User: What chemical problem does this site on an archaeal cyclophilin TM1367-like domain-containing protein pose for an antibody Fv?

The target sequence is: MNSDAGLVPITIELFSIGQINGHIIRYIAPHSADAIIDKIPFVLRGRFNFGPKKYWTLLGLGIHKGPNSKSRKHVERGDIVYNPKTDELIIVIENVEMPNKVNLIGKVSSNLELLLEAKNGLNTKILKKH

The starting Fv is: VH: QVQLQESGAEVMKPGASVKISCKATGYSIIFFNMEWMKQRPGGGLEYIGEIQAVVGKPYYNEKFKGKATFTADTSSNTAYMQLSSLTSEDSAVYYCARLNEDDSYWGQGTTLTVSS VL: DIELTQSPATLSVTPGDSVSLSCRASQSVGKELHWYQQKSHEPPRLLIKYYTELASGIPSRFSGSGSGTDFTLSINSVETEDFGMYFCGQDYGYTYTFGGGTKLEIK

The two are predicted to dock like this:
């Protein structure tokens, strides 16, 4: 048994740019986290928030899960969050207050700065890392 | 410098099928989705749909399901749209485009004339 | 689908006039409203993205304003190169929709 079976390593591939490493945390928002894990691998187009670049949003995830008691508006650099209101996966670049409460489902471990090279519409792939 | 080059004008009879190509240069079509648009004479633009070429996944506007079929050949960096069972309603200029970003890129347009 | 209604259909002006073009959405599109210019026998060209941001290389005589459902493209002191078709387009609803266009013509 792995010492941390609640963490699922992933790669976030930014086409033409590079790969960001991170993991899904299964035990904070398990319904959202497990639904996302079951969809991996997937490719979605991403986009930044309006104004200063604070987060990268992957649209059209298709899991339709709700919030829980640990949902929060405050998110921090490197958080991977699920927005239950919009059904979107979000990678946080800088600390920010989200427009609504979101579910923390993971963390980036390296190469987050590569997101700043992306352009709106860029295909983004989520892969399990073995 | 991104460019989208479409195939040339087509004159077709009702009931036929046509395949329009869109060759991209300056980027790979696996990086961004390719959109397709229809513009009838004197009219506005209609979104037909898009293809996510990296996985070969099309999305069609409901109005065009069964009319349009999208494919892509990533080795030639070319997207395709086939229009089937042509009628006079299909006479239009067709554009491929790369939208959803700070810049937009459009093909030069392919004029399709369907006449008996 | 989100419908975009543009008015007027045609706008006849003399160079030097200032004009406003309207685009009304059937429901809120947030900031996801863009303006395109199309000259005769050319593909559309992005003028304004996110309803107020000038695209690269677009002259400052063009400006956009509005909110949610009601959007305006303004052209201060129309030049002869500005005539043609103008379209609004939106991508808020997971599909693109476009307005029917406004023809800006000289005279």
């Amino acid at each position: 048994m792995n010492s941390d079976a609640g963490l699922v390593p992933i790669t976030i591939e930014l086409f033409s740019i590079g790969q960001i490493n991170g993991h899904i945390i299964r035990y904070i928002a398990p319904h959202s986290a497990d639904a996302i894990i079951d969809k991996i691998p997937f490719v979605l187009r991403g986009r930044f928030n309006f104004g200063p670049k604070k987060y990268w949003t992957l649209l059209g995830l298709g899991i339709h899960k709700g919030p829980n008691s640990k949902s929060r508006k405050h998110v921090e650099r490197g958080d991977i969050v699920y927005n239950p209101k919009t059904d979107e996966l979000i990678i946080v670049i800088e600390n920010v207050e989200m427009p609504n409460k979101v579910n923390l489902i993971g963390k980036v471990s390296s190469n987050l700065e590569l997101l700043l090279e992306a352009k709106n519409g860029l295909n983004t792939k989520i892969l399990k890392k073995h | 410098q991104v460019q989208l080059q479409e195939s040339g004008a087509e004159v077709m009879k009702p009931g036929a099928s046509v395949k329009i190509s869109c060759k991209a240069t300056g980027y790979s079509i696996i990086f961004f989705n390719m959109e397709w648009m229809k513009q009838r004479p004197g009219g506005g633009l209609e979104y037909i749909g898009e293809i996510q070429a990296v996985v070969g996944k099309p999305y069609y506007n409901e109005k065009f399901k069964g009319k349009a079929t999208f494919t892509a050949d990533t080795s030639s960096n070319t997207a395709y749209m086939q229009l089937s069972s042509l009628t006079s309603e299909d006479s239009a200029v067709y554009y491929c485009a790369r939208l959803n970003e700070d810049d937009s890129y459009w093909g030069q347009g392919t004029t399709l004339t369907v006449s008996s | 689908d989100i419908e975009l209604t543009q008015s007027p259909a045609t706008l006849s002006v003399t160079p030097g006039d200032s004009v406003s073009l309207s685009c009304r959405a059937s429901q809120s599109v947030g900031k996801e409203l863009h303006w395109y210019q199309q000259k005769s026998h050319e593909p559309p060209r992005l003028l304004i993205k996110y309803y107020t941001e000038l695209a690269s290389g677009i002259p400052s005589r063009f400006s956009g304003s509005g909110s949610g459902t009601d959007f305006t493209l303004s052209i201060n002191s129309v030049e002869t190169e500005d005539f043609g078709m103008y379209f609004c387009g939106q991508d808020y609803g997971y599909t693109y929709t476009f307005g029917g266009g406004t023809k800006l013509e000289i005279k």

Advisor: The site mixes exposed hydrophobic side chains with positive charges and open backbone along strands and loops. A binder has to cover the greasy parts while replacing the water it strips from the polar ones. The target's Phe15 and Phe50 offer rings, Arg45, Arg47 and Lys119 carry charge, and Asn120 and Asn123 offer hydrogen bonds.

All structures and binding effects here are computed predictions, and none is measured. Numbering runs sequentially along each chain, without a standard antibody scheme.

User: The opening round pairs heavy-chain F31Y with light-chain Y50L. What happens?

Advisor: The pair is expected to reduce affinity, so the starting design stays. In CDR-H1, Tyr31 keeps the phenylalanine's contacts with the target's Phe15, Ser16 and Asn123. In CDR-L2, Tyr50 lies against the target's Phe50 and hydrogen-bonds to its Asn120, while leucine makes no lasting contact. Losing that ring and hydroxyl is the likelier cause, though the mutations are not separated.

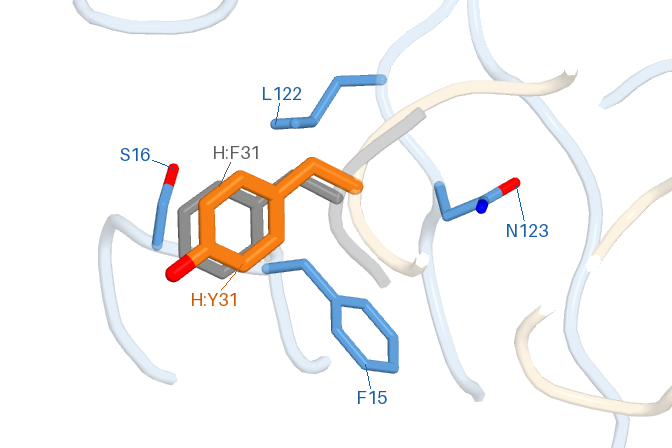
Heavy-chain F31Y near Phe15, Ser16 and Asn123, with the old side chain gray, the new one orange and target residues blue. Each close-up shows one of several predicted models, with close polar atoms joined by dashes; a bond that most other predictions lack is treated as absent in the text.

User: What about heavy-chain I30F, also in CDR-H1?

Advisor: It is a far poorer predicted binder than the starting design. Ile30 rests on the target's Phe15 and hydrogen-bonds through its backbone to Asn123. With phenylalanine, the model finds no reliable placement for the antibody. The larger side chain may not fit, but there are no new contacts to confirm that.

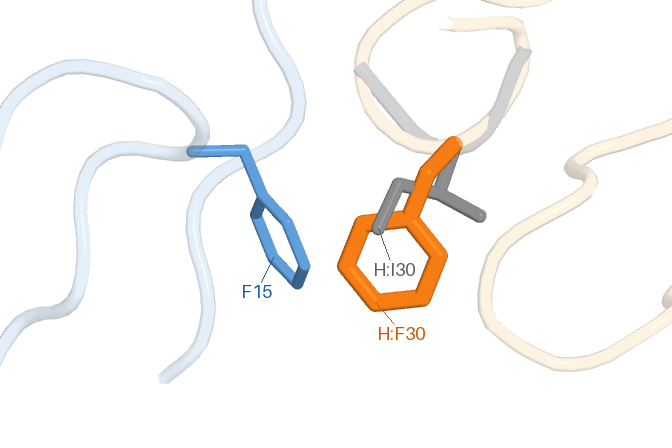
Heavy-chain I30F beside the target's Phe15, with the variant laid onto the earlier design's pose.

User: How does light-chain G93L in CDR-L3 fare?

Advisor: It is expected to enhance affinity and joins the best design so far. Gly93 has no consistent target contact, and leucine only grazes the target's Leu59. Heavy-chain Asp102 also gains a hydrogen bond to the backbone of the target's Asn120. So little direct contact hardly explains the gain; replacing a flexible glycine may steady the loop.

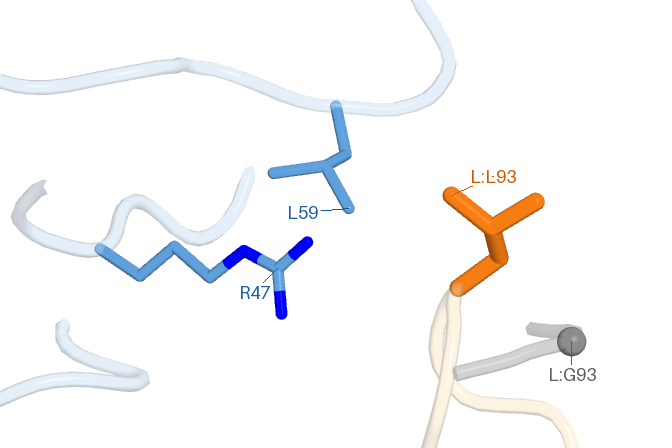
Light-chain G93L near the target's Arg47 and Leu59, with the old binder laid onto the new pose.

User: And heavy-chain I30H with light-chain Y94W?

Advisor: Together they are predicted to be harmless but no improvement, and neither is kept. His30 preserves the isoleucine's contacts, so a small polar ring seems acceptable there. In CDR-L3, Tyr94 covers the target's Arg45 and Leu59, and tryptophan extends to Arg47 and Gly121. Heavy-chain Glu101 gains a hydrogen bond to the target's Asn120, and light-chain Asp91 a salt bridge to its Arg47, while the heavy-chain Asp102 bond disappears. More contact does not bring better predicted binding here.

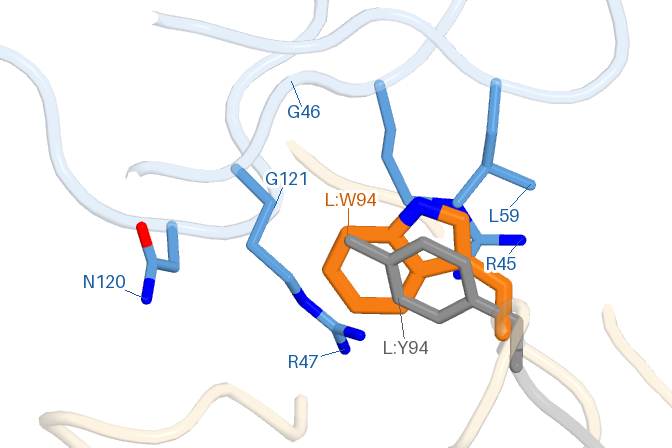
Light-chain Y94W among the target's Arg45, Arg47, Leu59 and Gly121.

User: What does light-chain Y94F do?

Advisor: Predicted affinity stays about the same, so tyrosine remains. Phenylalanine covers the target's Arg45 and Leu59 just as tyrosine does, although heavy-chain Asp102 again loses its bond. In this design, the ring seems to matter more than its hydroxyl.

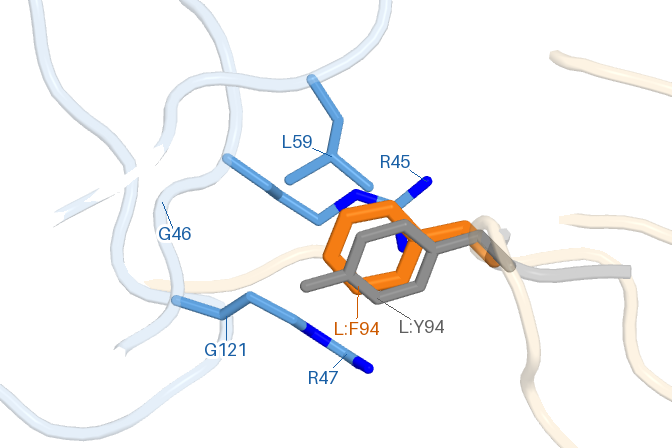
Light-chain Y94F with the target's Arg45 and Leu59.

User: The next round combines heavy-chain F32L and E101M. What follows?

Advisor: This combination is expected to hurt badly and is dropped. Phe32 in CDR-H1 lies over the target's Gly121 and Leu122, and Glu101 in CDR-H3 meets its Asn120. The variant has no dependable modelled complex. Losing a flat ring over glycine or a carboxylate near a basic surface could each be costly, and the blame cannot be divided.

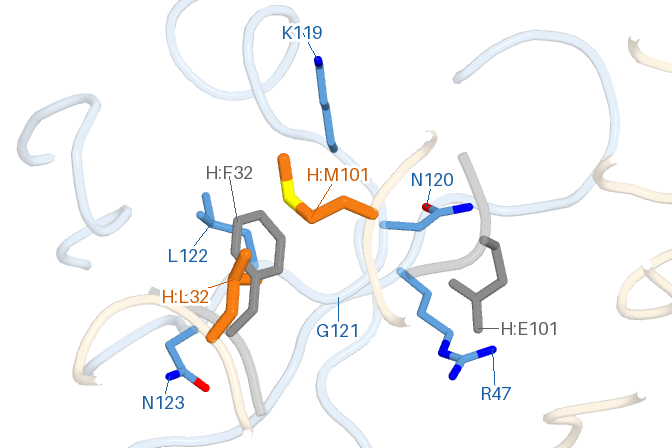
Heavy-chain F32L and E101M near the target's Arg47, Asn120, Gly121 and Leu122.

User: How about heavy-chain D103E with light-chain E32Y?

Advisor: The result is a better predicted binder, and both mutations enter the best design so far. In CDR-H3, Glu103 keeps the aspartate's salt bridge to the target's Lys119. In CDR-L1, Tyr32 gives up the glutamate's salt bridge to the target's Arg47 and lies against both Arg47 and Phe50. An aromatic face can suit a flat guanidinium group and a neighbouring ring alike.

Light-chain Asp91 and Tyr94 gain contacts with the target's Arg47, and Tyr94 hydrogen-bonds to the Gly121 backbone. Heavy-chain Val54 leaves the target's Val43, and the Asp102 bond goes. Neither mutation can take the credit alone.

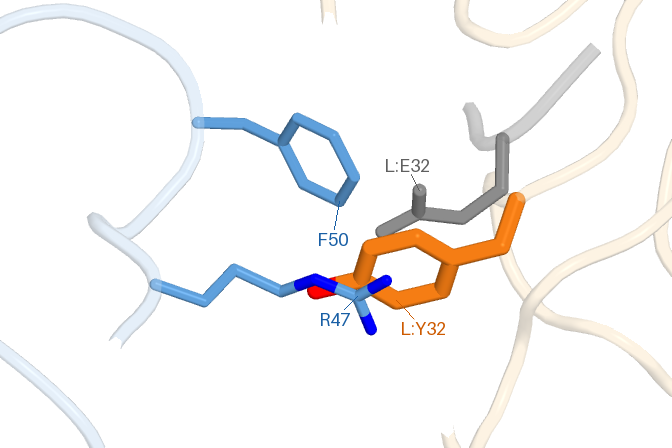
Light-chain E32Y with the target's Arg47 and Phe50.

User: What if that position then takes light-chain Y32W?

Advisor: It is expected neither to help nor to hurt, and Tyr32 stays. Tryptophan meets the same target residues, Arg47 and Phe50, so one ring apparently covers the useful surface.

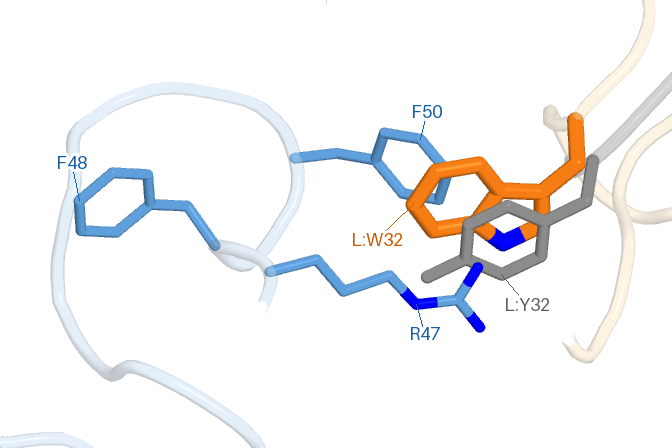
Light-chain Y32W near the target's Arg47, Phe48 and Phe50.

User: What comes of heavy-chain F31T plus N100D?

Advisor: The pair leaves predicted affinity roughly unchanged and is not adopted. Thr31 loses the target's Ser16 but keeps Phe15 and the backbone-to-backbone hydrogen bond with Asn123, which needs no particular side chain. In CDR-H3, Asn100 rests on the target's Gly121, whereas aspartate just brushes Asn120. Heavy-chain Asn33 gains a hydrogen bond to the target's Asn123, perhaps offsetting those losses.

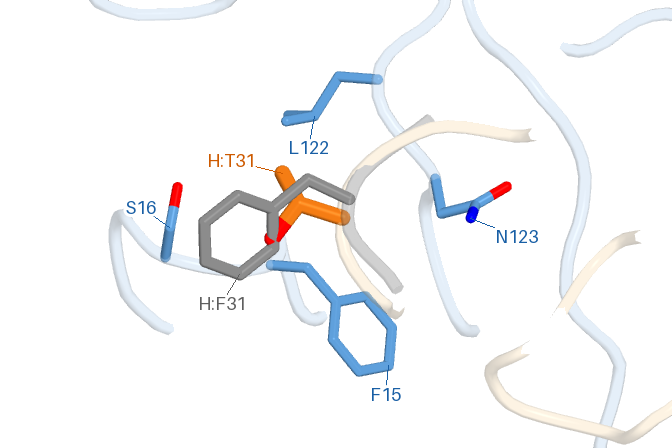
Heavy-chain F31T with the target's Phe15, Ser16 and Asn123.

User: And heavy-chain Q52D together with light-chain Y96F?

Advisor: They are predicted to be harmful and are set aside. Gln52 in CDR-H2 leans on the target's Val43 and hydrogen-bonds to both its backbone and Asn123. Aspartate, shorter and unable to donate a hydrogen bond, scarcely reaches either. In CDR-L3, Phe96 loses the tyrosine's faint contact with the target's Arg45. Packing shifts elsewhere too, but the missing glutamine bonds are the most plausible cause.

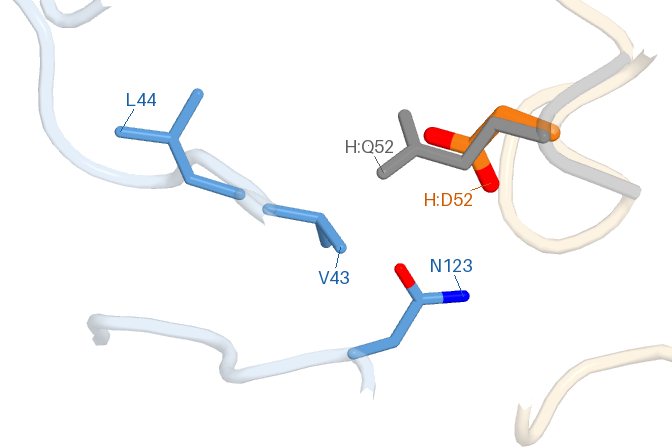
Heavy-chain Q52D near the target's Val43, Leu44 and Asn123.

User: What does a round with heavy-chain F31H and light-chain L93G give?

Advisor: It gives a poorer predicted binder, so Phe31 and Leu93 remain. His31 keeps the phenylalanine's contacts and adds another backbone hydrogen bond to the target's Asn123. Gly93 only skims the target's Arg47 and Leu59, much as leucine skims Leu59. These contacts do not explain the decline, but it agrees with the predicted benefit of G93L alone.

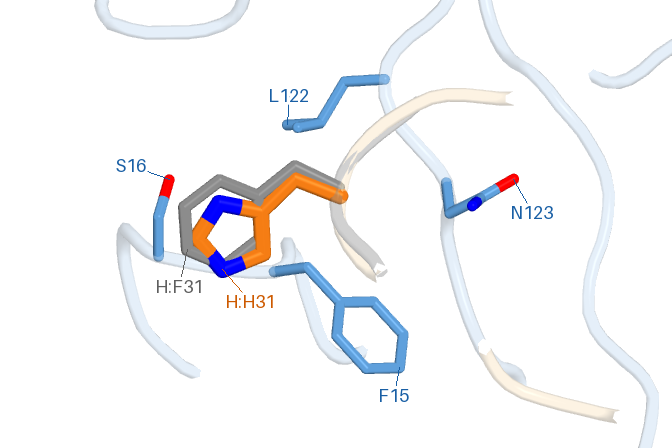
Heavy-chain F31H beside the target's Phe15, Ser16 and Asn123.

User: What is the effect of heavy-chain N33S in CDR-H1?

Advisor: It is expected to reduce affinity sharply, and Asn33 stays. Serine still lies against the target's Arg45, as asparagine does, but its neighbours shift. Heavy-chain Gln52 loses its packing and backbone hydrogen bond with the target's Val43, and heavy-chain Phe32 leaves the target's Lys119. A few contacts form elsewhere, apparently without compensating. Asn33 may hold the surrounding residues in position.

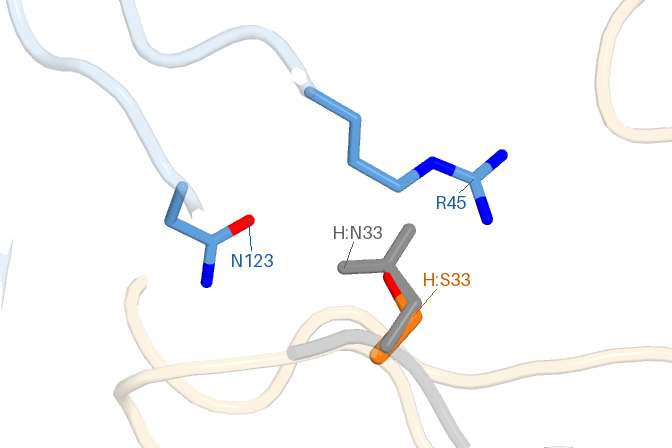
Heavy-chain N33S with the target's Arg45 and Asn123.

User: How does heavy-chain F31Y fare alongside light-chain K31E?

Advisor: This pair is predicted to be harmless, with no gain, and is not carried forward. Heavy-chain Tyr31 again preserves the phenylalanine's contacts, which supports suspecting Y50L in the opening round. In CDR-L1, glutamate rests on the target's Phe50 as lysine does, suggesting that the sign of the charge matters little there.

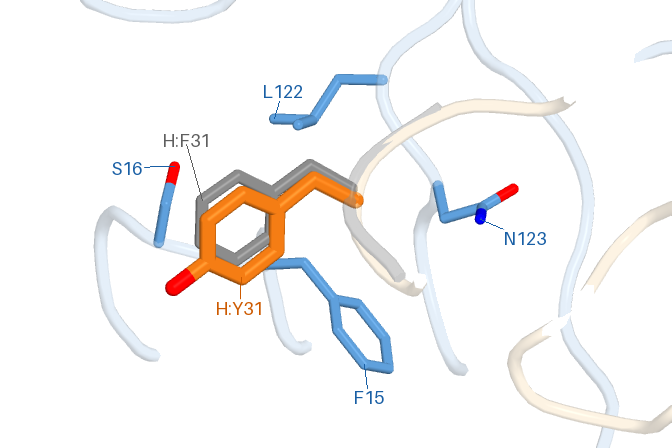
Heavy-chain F31Y near the target's Phe15, Ser16, Leu122 and Asn123.

User: And heavy-chain N33L?

Advisor: The mutation is predicted to be very harmful and is discarded. Asn33 sits against the target's Arg45, but the leucine variant cannot be placed with confidence. Since both a smaller polar residue and a similarly sized hydrophobic one fare so poorly, the position probably needs asparagine's reach and polarity together.

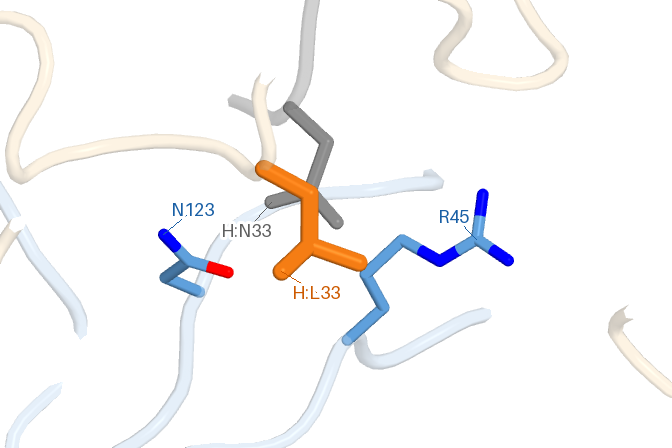
Heavy-chain N33L beside the target's Arg45 and Asn123.

User: What about light-chain Y92D in CDR-L3?

Advisor: No real change in affinity is expected, so Tyr92 is retained. Both residues make only marginal contact with the target's Arg47. The aspartate forms no salt bridge, so an opposite charge nearby is apparently not enough.

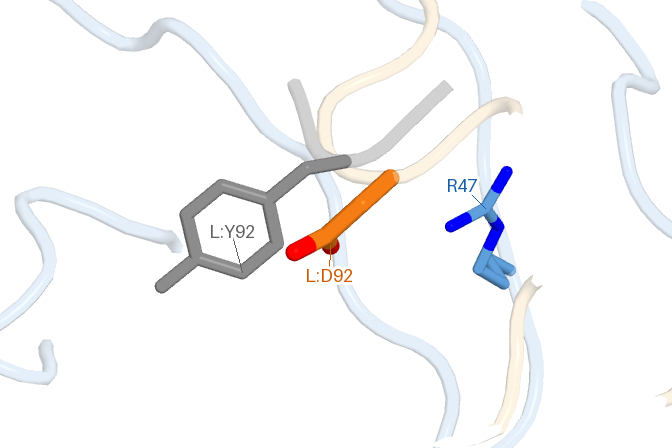
Light-chain Y92D near the target's Arg47.

User: What happens with heavy-chain E50Y and light-chain K31Y?

Advisor: The two are expected to help, and both become part of the best design so far. In CDR-H2, Tyr50 trades the glutamate's salt bridge with the target's Arg45 for packing against it, while heavy-chain Glu35 still supplies a countercharge. Light-chain Tyr31 replaces lysine on the target's Phe50, offering a ring to a ring, and light-chain Tyr32 withdraws from that contact.

Light-chain Tyr94 swaps a hydrogen bond to the target's Gly46 for one to Arg45, and heavy-chain Asn100 settles against the target's Asn120. The predicted gain comes despite heavy-chain Arg98 approaching the target's like-charged Lys119. Either tyrosine, or both, could be responsible.

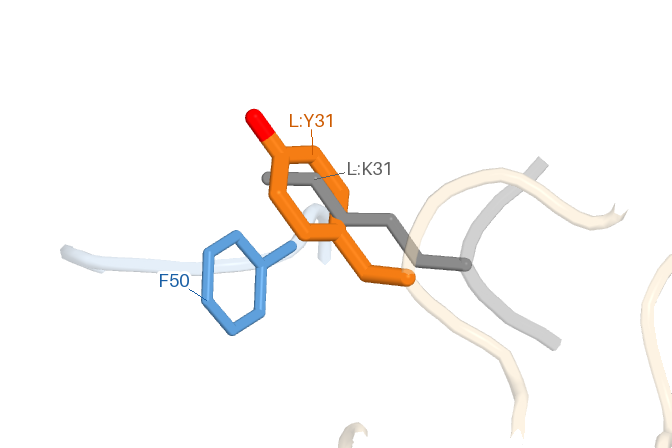
Light-chain K31Y with the target's Phe50.

User: How does light-chain Y92H do?

Advisor: It is about as good a predicted binder as the best design so far, and is not kept. Tyr92 now hydrogen-bonds through its backbone to the target's Arg47, and histidine does the same. That fits the tolerance of aspartate: this side chain seems to contribute little.

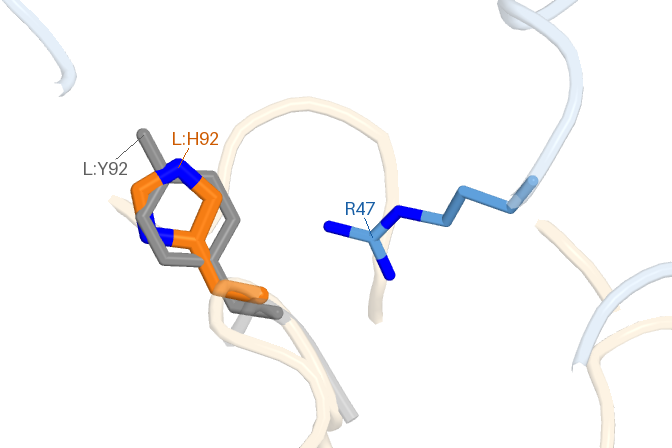
Light-chain Y92H beside the target's Arg47.

User: Which design comes out best overall?

Advisor: It carries heavy-chain E50Y and D103E with light-chain K31Y, E32Y and G93L. It is a far better predicted binder than the start, with a confidently modelled interface.

Its sequence is: VH: QVQLQESGAEVMKPGASVKISCKATGYSIIFFNMEWMKQRPGGGLEYIGYIQAVVGKPYYNEKFKGKATFTADTSSNTAYMQLSSLTSEDSAVYYCARLNEDESYWGQGTTLTVSS VL: DIELTQSPATLSVTPGDSVSLSCRASQSVGYYLHWYQQKSHEPPRLLIKYYTELASGIPSRFSGSGSGTDFTLSINSVETEDFGMYFCGQDYLYTYTFGGGTKLEIK

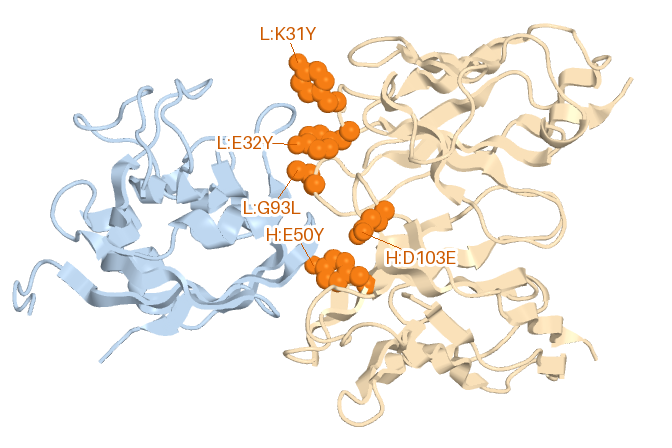
The whole final complex, with the target pale blue, the binder pale orange and side chains that differ from the start as orange spheres.

User: So what does this target want from a binder?

Advisor: The predictions favor aromatic faces around its two arginines and Phe50, backed by a few acids. Heavy-chain Tyr50 and light-chain Tyr94 cover the target's Arg45, light-chain Tyr32 covers Arg47, and light-chain Tyr31 and Tyr50 meet Phe50. Heavy-chain Glu35, Glu101 and Glu103 pair with the target's Arg45, Arg47 and Lys119, respectively. Several of these residues arrive in pairs, so their individual worth is uncertain.

They also favor keeping heavy-chain Asn33 beside the target's Arg45, and probably Gln52 for hydrogen bonds to Val43 and Asn123 and Phe32 over Gly121. Light-chain position 93 does better with leucine than glycine. Heavy-chain 31 and light-chain 92, which bond through their backbones, appear permissive, while tryptophan at light-chain 32 or 94 shows no advantage.

The predictions argue against phenylalanine at heavy-chain 30 and serine or leucine at heavy-chain 33. Less certainly, because the evidence comes from pairs, they advise against shortening heavy-chain Gln52, replacing heavy-chain Phe32 and Glu101 with aliphatic side chains, or removing the ring and hydroxyl of light-chain Tyr50.